Designing an antibody Fv against Q9V1V9

The target is the protein with UniProt accession Q9V1V9: MSFVVIITGIPGVGKSTITRLALQRTKAKFKLINFGDLMFEEAVKAGLVNHRDEMRKLPLEIQRDLQMKVAKKISEMARQQPILLDTHATIKTPHGYLLGLPYEVIKTLNPNFIVIIEATPSEILGRRLRDLKRDRDVETEEQIQRHQDLNRAAAIAYAMHSNALIKIIENHEDKGLEEAVNELVEILDLAVKEYA

The starting Fv, numbered sequentially along each chain: VH: QVQLVQSGAEVKKPGASVKVSCETSGYTFTSYYISWVRQAPGHGLEWMGWISAYNGNTNYAQKLQGRVTMTTDTSTSTAYMELRSLRSDDTAVYYCARDRFYYYGMDVWGQGTLVTVSS VL: DIQMTQSPSSVSASVGDRVTITCRASQGISSWLAWFQHKPGKAPKLLIYAASSLQSGVPSRFSGSGSGTDFTLTISSLQPEDFATYYCQQADSFPYTFGQGTRLEIK

Structure prediction before any mutation:
Amino acid sequence: MSFVVIITGIPGVGKSTITRLALQRTKAKFKLINFGDLMFEEAVKAGLVNHRDEMRKLPLEIQRDLQMKVAKKISEMARQQPILLDTHATIKTPHGYLLGLPYEVIKTLNPNFIVIIEATPSEILGRRLRDLKRDRDVETEEQIQRHQDLNRAAAIAYAMHSNALIKIIENHEDKGLEEAVNELVEILDLAVKEYA
Amino acid sequence: QVQLVQSGAEVKKPGASVKVSCETSGYTFTSYYISWVRQAPGHGLEWMGWISAYNGNTNYAQKLQGRVTMTTDTSTSTAYMELRSLRSDDTAVYYCARDRFYYYGMDVWGQGTLVTVSS
Amino acid sequence: DIQMTQSPSSVSASVGDRVTITCRASQGISSWLAWFQHKPGKAPKLLIYAASSLQSGVPSRFSGSGSGTDFTLTISSLQPEDFATYYCQQADSFPYTFGQGTRLEIK
């Protein structure tokens, strides 16, 4: 009836590249949606923000309402074609990490898979340092590993409220990209049977 | 215990202006919109617009654009709706409502303010 | 603007009856529809949001269904306090628009 794949990974794991290549190769006609992009689009329509950097400043109640609107839109789209949903598993706040997708949001999305893209902390650090010298906070390898651990824990929490299977895909620098892409393609190709 | 309390009934002449207040309590004022809805005698409900109590942004119904101004005062948790250049067909009961976006709707309403426009 | 058309315009019914009110949108609005109850001299009361979700504090005899363009409000066993005018309202796009109302009267 519907097929929704959530894909997540901390910055530097290569998620964008794997996603792009897998979508080129899969037999299924997926729609790629970034949850945050759709939230921003809705917030602009609602007159809440003018610029993306204002999204983090919105009160939690407003963020929850936007999340529910976006989740409902995605659920409706999933009736027409399979959805690959790119989202953050956690949201950093001044007082700690918030799970990015509350229970009611996950229930509405009803994902079939939650795919976690990972790499070693040293690989992630190396990629971040090479990546155009962006104005990012530099994390140590230990902090990167802790961040990946939190991301995985959040994905497990989401799976507890759905029928989703968790799949961890490792993107290692030596030969890992093609293997990671193939693993994702195998998951995406499962959608062909749901929309025949 | 969420409450929206509106100002009292008003009688106005054509061409005048009216400003209706909507004092809120029992919730975080700046986390919601306030929508204004009116009902003329013998007619249904008509949405007039909303104001975001968070940032003051507004969206007005096109037929009222240029005649309506919505504002908020966060220090008193109060929303205001001003309608200018009043006409007899502006006679209506005016409601404010806490608006939780499309999904959750206008969940708590004020008691209404009758505005009568007559010569 | 999205036109909302309710049917019937009025219903005469007895306590205990099952009452069904329909609402049609002039274009698809997904599930972004609310139902309100409105009694003379009182503020409108939200009954149903997102087509089928029951607002807190609303009796379970009220239910909503539908998506796209066709929506239904059902009162499974009418009570004396249910005599009122009922409005649907689309929340898919601005301006919000209401149906013309359905007056539910005592038989």

Every structure and outcome here is computed, and none comes from an experiment.

Variant 1. VH S31H and Y33G alter CDR-H1 of the starting design, which has no reliable pose to read contacts from. For this variant, predicted binding is just as poor. Adding an imidazole and removing a phenol ring leaves the placement unresolved, so the start remains the working design.

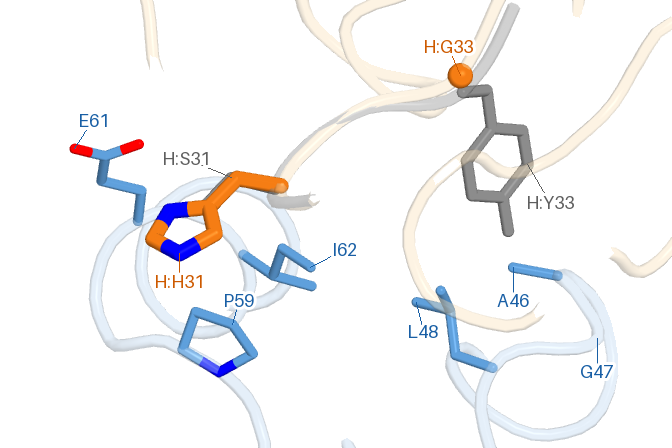
VH S31H and Y33G near target Leu48, Pro59, Glu61 and Ile62, with old side chains gray, new ones orange and target residues blue. The close-ups each come from a single predicted structure, whose polar contacts are dashed; the text follows the consensus of the predictions, so the two can differ.

Variant 2. VH Y33G now comes with VL Y96W in CDR-L3, neither tyrosine having a defined contact. The prediction marks this as probably a better binder, and it becomes the working design. A pose emerges, although neither Gly33 nor Trp96 steadily touches the target, so any benefit may be indirect, perhaps through loop shape.

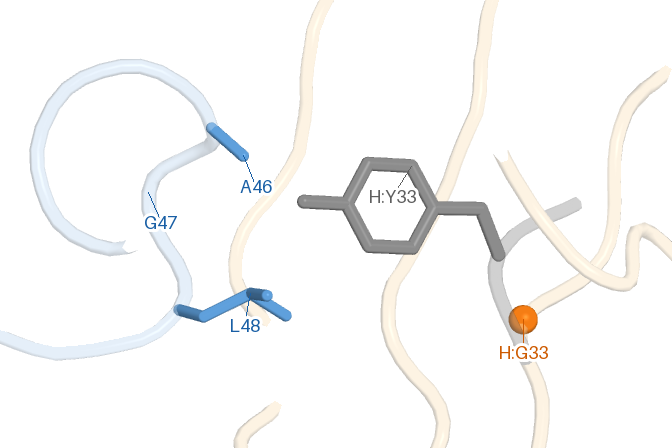
VH Y33G near target Ala46, Gly47 and Leu48.

Variant 3. VH F101Y adds a hydroxyl to a CDR-H3 ring lying against target Ala46, Leu48 and Asp65, while VL W96Y reverts the noncontacting tryptophan. The result likely ranks below the working design in predicted binding. Its pose becomes uncertain. A hydroxyl may suit this partly greasy patch poorly, but the reversion could also matter.

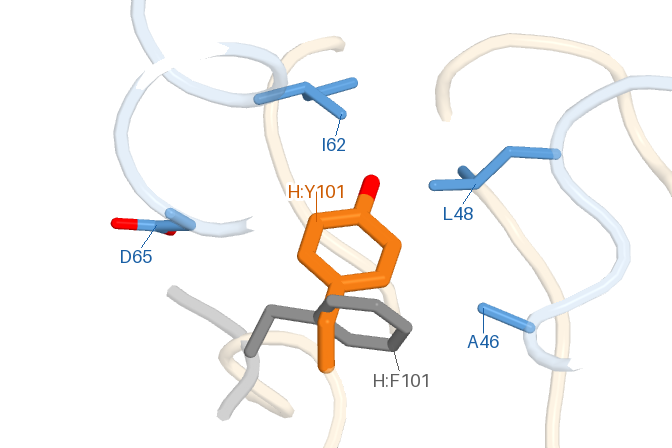
VH F101Y beside target Ala46, Leu48, Ile62 and Asp65.

Variant 4. VH D99G in CDR-H3 and VL W96Y replace residues without lasting target contacts. With both applied, binding is expected to stay flat, and neither is kept. The pose shifts: VH Tyr54 settles against target Leu48 and Ile62, while VH Trp50 leaves Leu48. VL Trp96 is evidently not always needed for a defined pose.

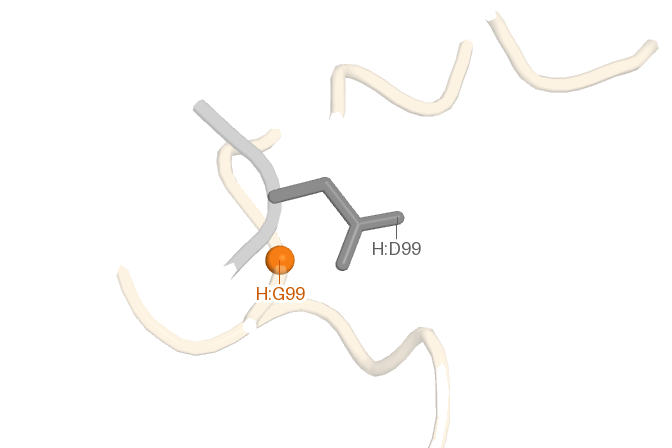
VH D99G, with no target residue near enough to draw.

Variant 5. VH R100K changes the CDR-H3 arginine that forms a salt bridge with target Glu61, again alongside VL W96Y. The modelled interaction is disfavoured, and no dependable pose remains. Lysine keeps the charge but has less reach and fewer hydrogen-bond donors, a possible cost that cannot be separated from the reversion.

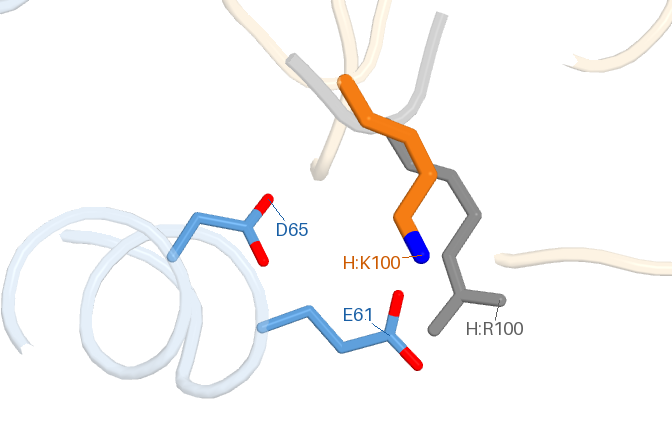
VH R100K beside target Glu61 and Asp65.

Variant 6. VH F101I replaces the ring resting on target Ala46, Leu48 and Asp65, also with VL W96Y. According to the prediction, this Fv is worse at holding the target. Its placement is unclear. Isoleucine branches close to the backbone and may fit awkwardly, though either change could be responsible.

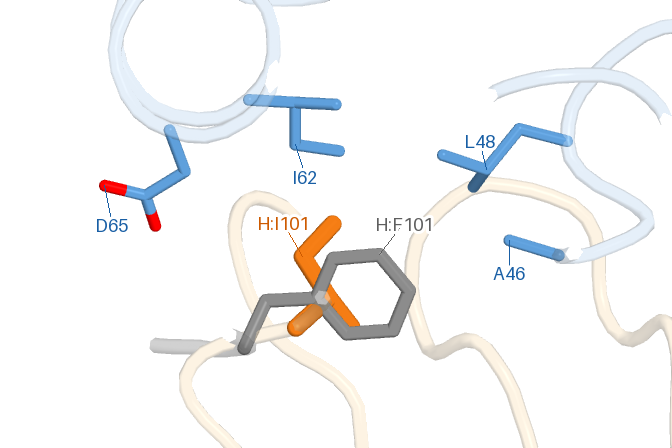
VH F101I beside target Ala46, Leu48, Ile62 and Asp65.

Variant 7. VH G33L, S52T, N55S, N59K and F101L span all three VH loops. Of the old residues, only Asn55, hydrogen-bonded to the backbone of target Leu48, and Phe101, on Ala46, Leu48 and Asp65, make steady contact. The interface is predicted to bind far better, giving a new working design. VH Leu33 reaches target Ile62, Leu101 adds Leu66 to the ring's former partners, and neighbouring Tyr102 bonds to the backbones of Glu42 and Ala46. VH Thr52 and Lys59 only graze the target, and Ser55 loses the backbone bond. The leucines plausibly improve the hydrophobic fit, but no change is isolated.

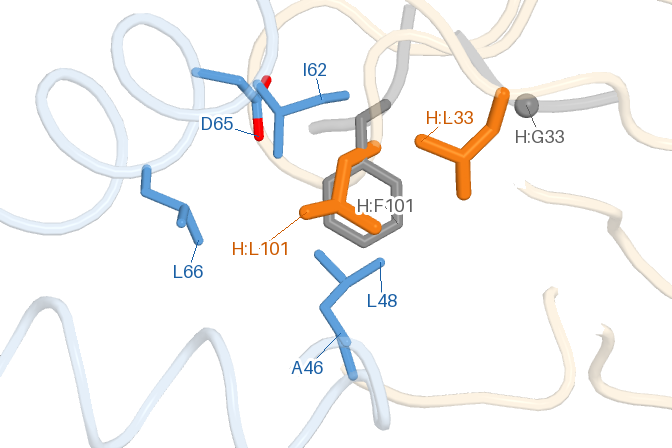
VH F101L and G33L with target Ala46, Leu48, Ile62, Asp65 and Leu66.

Variant 8. VH Y54F and K59N alter CDR-H2, where Tyr54 rests on target Pro59 and Lys59 brushes Ala46, and VH D99E lengthens a noncontacting aspartate. The computed verdict is probably a far worse binder. VH Phe54 spreads across target Leu58, Pro59 and Ile62, but VH Arg100 switches its salt bridge from Glu61 to Asp65, Tyr32 leaves Glu61, and Tyr102 loses its bond to Glu42. Glu99 makes no steady contact, yet might disturb CDR-H3 from within.

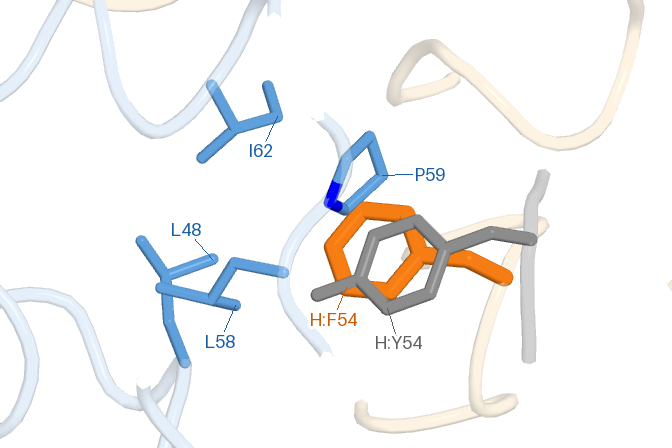
VH Y54F beside target Leu48, Leu58, Pro59 and Ile62.

Variant 9. VH W50L and R100H replace residues touching target Leu48 and Glu61, respectively. VL W32Y changes a CDR-L1 ring lying on target Lys69 and Lys72, and VL S93W enlarges a CDR-L3 serine skimming Lys45. In the prediction, this likely ranks alongside the working design, which stays. VH gives up the Trp50 packing and the Arg100 salt bridge, while VL Tyr32 keeps both lysines and adds a bond to the Lys69 backbone, and Trp93 leans on Lys45. Gains and losses may cancel.

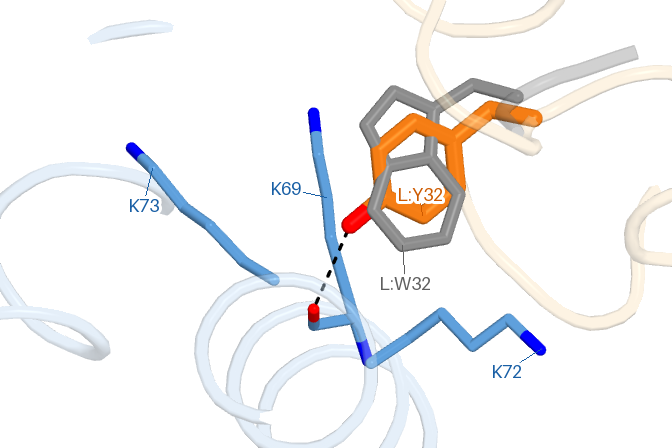
VL W32Y beside target Lys69, Lys72 and Lys73.

Variant 10. VH T30V and S31F change residues that graze target Pro59 and rest on Glu61, respectively, while VH Y102H replaces a tyrosine touching Glu42, Ala46, Asp65, Leu66 and Lys69. Predicted binding stays level, and the changes are dropped. VH Val30 still grazes Pro59, Phe31 lies against it, and His102 hydrogen-bonds to Asp65 and Lys69. These polar contacts may make up for the tyrosine's broader coverage.

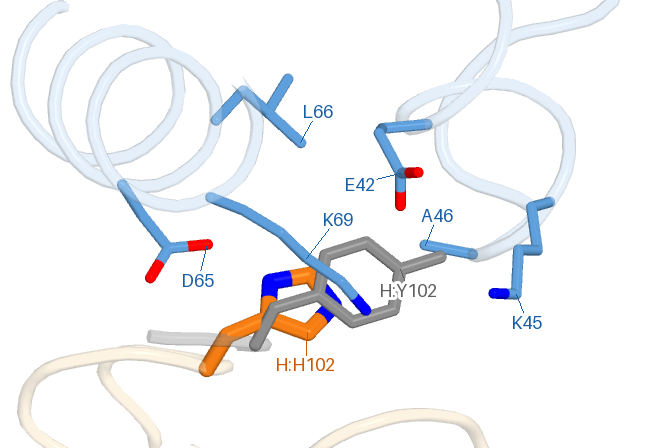
VH Y102H among target Glu42, Ala46, Asp65, Leu66 and Lys69.

Variant 11. VH Y54F and K59N return, at positions by target Pro59 and Ala46, joined by VH N57R in CDR-H2 and VL A34N in CDR-L1, where the old residues lack steady contacts. The modelled interaction is favoured, and this becomes the working design. VH Arg57 forms a salt bridge with target Glu54, bonds to the Leu48 backbone and lies along Leu48 and Val49, using both its charged tip and its long stem. VH Phe54 covers Leu58, Pro59 and Ile62, and Asn59 bonds to the Ala46 backbone. VL Asn34 stays off the target, while VL Asp92 gains a salt bridge with Lys69. Arg57 is an attractive explanation, though not isolated, and D99E now looks the likelier problem in variant 8.

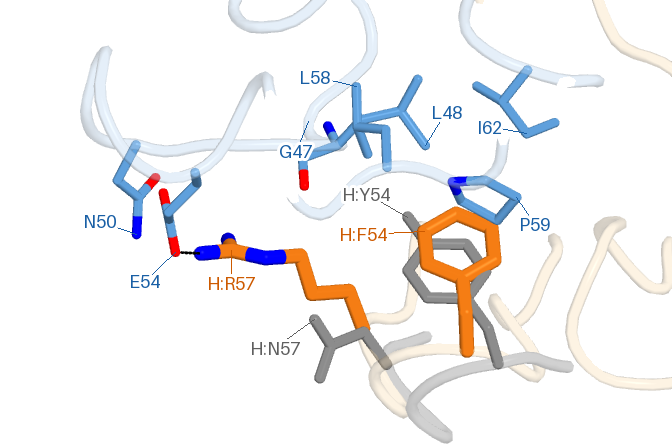
VH Y54F and N57R with target Leu48, Glu54, Leu58, Pro59 and Ile62.

Variant 12. VH S31T changes a serine hydrogen-bonded to target Glu61, while VH M106L in CDR-H3 and VL A50D in CDR-L2 replace noncontacting residues. The prediction has this Fv holding the target about as well as before, so it is set aside. VH Thr31 rests on Glu61 and VL Asp50 pairs with target Lys72, but VH Arg57 loses its salt bridge to Glu54, possibly offsetting the gain.

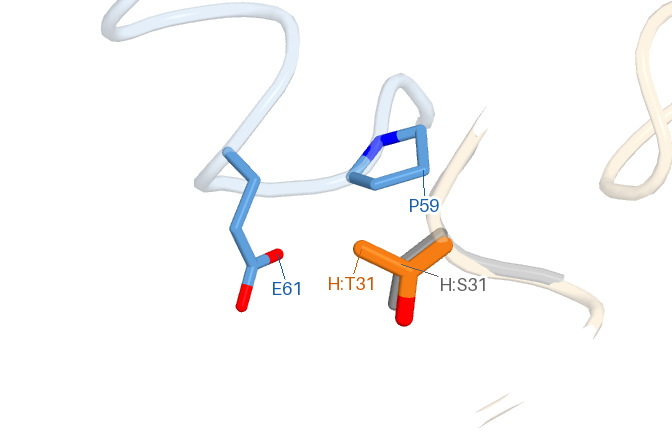
VH S31T beside target Pro59 and Glu61.

Variant 13. VH S31I and R57F replace the serine bonded to target Glu61 and the arginine engaging Leu48, Val49 and Glu54, while VL A91E changes a CDR-L3 alanine just reaching Lys69. The interface is predicted to bind far worse. The pose moves, VH Ile31 has no stable partner, and Phe57 lies on Leu48, Leu58 and Pro59 without arginine's polar bonds. VL Glu91 makes no salt bridge. Lost anchoring and an unpaired charge may both contribute.

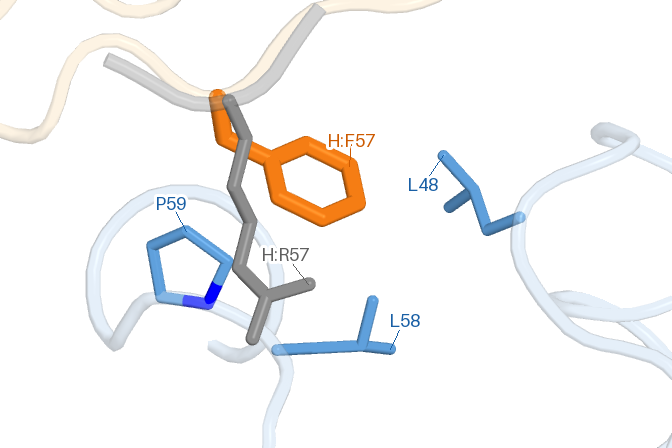
VH R57F near target Leu48, Leu58 and Pro59, with the old binder laid onto the new pose.

Variant 14. VH L33F enlarges the leucine on target Ile62, while VH A53P in CDR-H2 and VL N34A alter noncontacting positions. The computation points to a probably worse binder. VH Phe33 touches both Leu48 and Ile62, but VH Trp50 leaves Leu48, VH Ser31 loses its bond to Glu61, and VL Asp92 its bridge to Lys69. The ring may crowd its neighbours, or VL Asn34 may have provided indirect support.

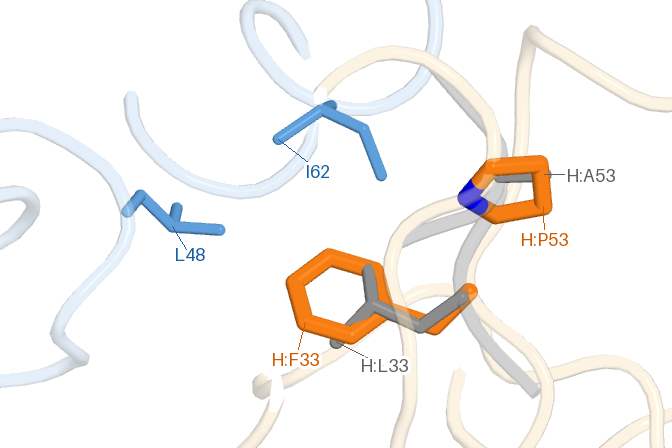
VH L33F and A53P near target Leu48 and Ile62.

Variant 15. VH S31T and VL A50D replace the serine bonded to target Glu61 and the noncontacting alanine, this time leaving VH Met106 in place. The pair likely ranks slightly above the working design in predicted binding and is carried forward. VH Thr31 sits against Glu61, VL Asp50 forms a salt bridge with target Lys72, and VL Ser31 bonds to the same lysine. Unlike in variant 12, VH Arg57 keeps its bridge to Glu54, which may explain the small edge.

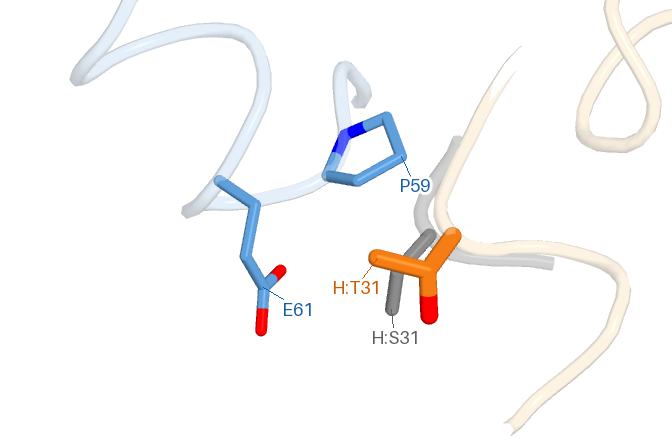
VH S31T near target Pro59 and Glu61.

Variant 16. VL D50Q neutralises the partner of target Lys72, and VL A91D puts an acid where alanine skims Lys69. With these applied, binding is expected to fall steeply. Gln50 touches Lys72 without a salt bridge, Asp91 still only skims Lys69, and VH Arg57 loses its bond to the Leu48 backbone. Both variants with an acid at VL 91 fare badly, suggesting a poorly accommodated charge, although each also removes a salt bridge elsewhere.

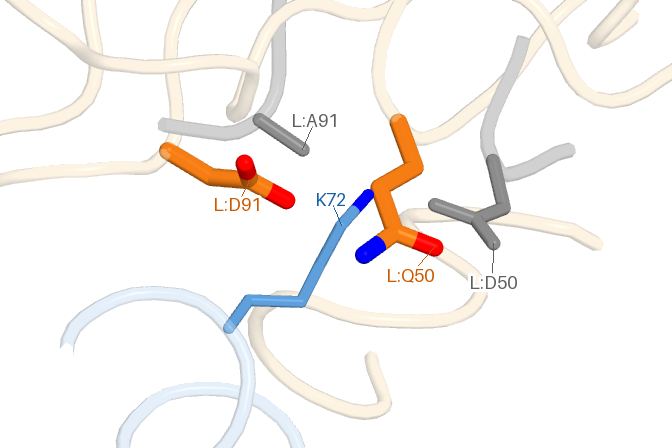
VL D50Q and A91D with target Lys72.

Variant 17. VH A53P, at a noncontacting position, accompanies VL S30R, which replaces a CDR-L1 serine hydrogen-bonded to target Glu76. Interaction is predicted to be disfavoured. VL Arg30 forms a salt bridge with Glu76, and target Ile62 trades VH Phe54 for VH Leu33. These contacts do not readily explain the decline, though nearby target Lys72 and Lys73 might repel an arginine.

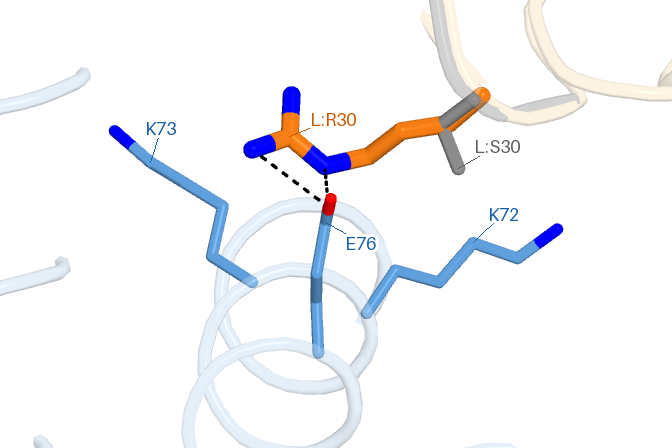
VL S30R beside target Lys72, Lys73 and Glu76.

Variant 18. VH A53P and M106L change two residues with no lasting hold on the target. By the prediction, the Fv grips no better or worse, and the working design stands. Neither new side chain makes steady contact, although VH Trp50 picks up target Gly47. Proline seems tolerated here, making VL S30R the likelier cause of the decline in variant 17.

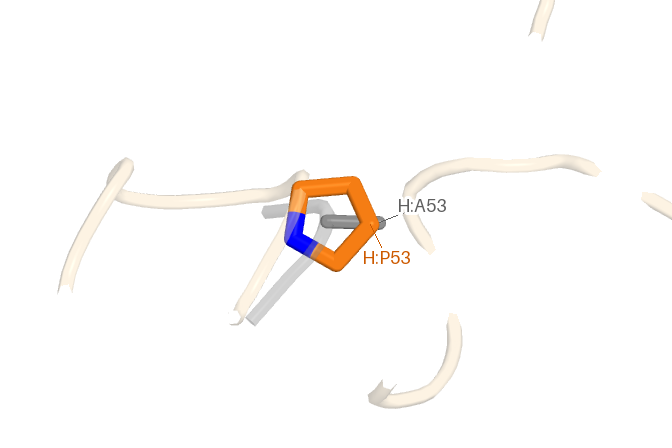
VH A53P, with no target residue within drawing range.

Variant 19. VH A53P comes with VH Y104H in CDR-H3 and VL S93T. Of the old residues, only Tyr104 even grazes the target, at Asp65. The modelled interface binds much the same, and the changes are not kept. VH His104 also grazes Asp65, the other two stay clear, and VH Tyr102 gains packing on Asp65. These peripheral side chains seem to allow some variation.

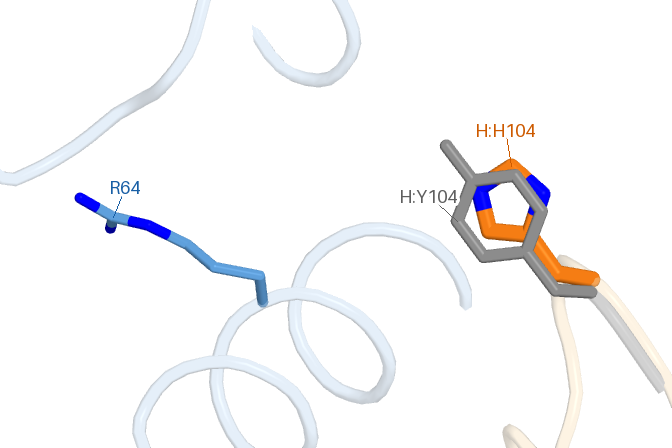
VH Y104H near target Arg64.

The best design overall is variant 15, predicted to bind far better than the start and with a confidently modelled interface. It carries VH S31T, Y33L, S52T, Y54F, N55S, N57R and F101L, with VL A34N, A50D and Y96W.

Its sequence: VH: QVQLVQSGAEVKKPGASVKVSCETSGYTFTTYLISWVRQAPGHGLEWMGWITAFSGRTNYAQKLQGRVTMTTDTSTSTAYMELRSLRSDDTAVYYCARDRLYYYGMDVWGQGTLVTVSS VL: DIQMTQSPSSVSASVGDRVTITCRASQGISSWLNWFQHKPGKAPKLLIYDASSLQSGVPSRFSGSGSGTDFTLTISSLQPEDFATYYCQQADSFPWTFGQGTRLEIK

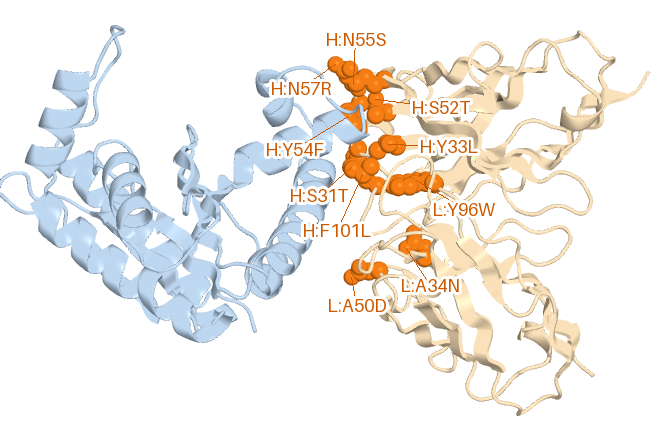
The final complex, with the target pale blue, the binder pale orange and side chains that differ from the start as orange spheres.

The predictions favour hydrophobic packing flanked by well-placed charges. In VH, that means an aromatic ring at 54 over target Leu58, Pro59 and Ile62, arginine at 57 reaching Glu54 and the loop around Leu48, and leucine at 101 against Asp65 and Leu66. VH Thr31 and Tyr32 cover target Glu61, while the backbones of VH Tyr102 and Tyr103 bond to Asp65. In VL, they favour an aromatic at 32 along target Lys69 and Lys72, aspartates at 92 and 50 to pair with those lysines, and a small hydrogen-bonding residue at 30 facing Glu76.

They lean against acids at VL 91, arginine at VL 30, glutamate at VH 99, phenylalanine at VH 33 or 57, and tyrosine or isoleucine at VH 101. Each warning is an inference from changes made in groups. An added contact is most promising when the existing anchors survive it.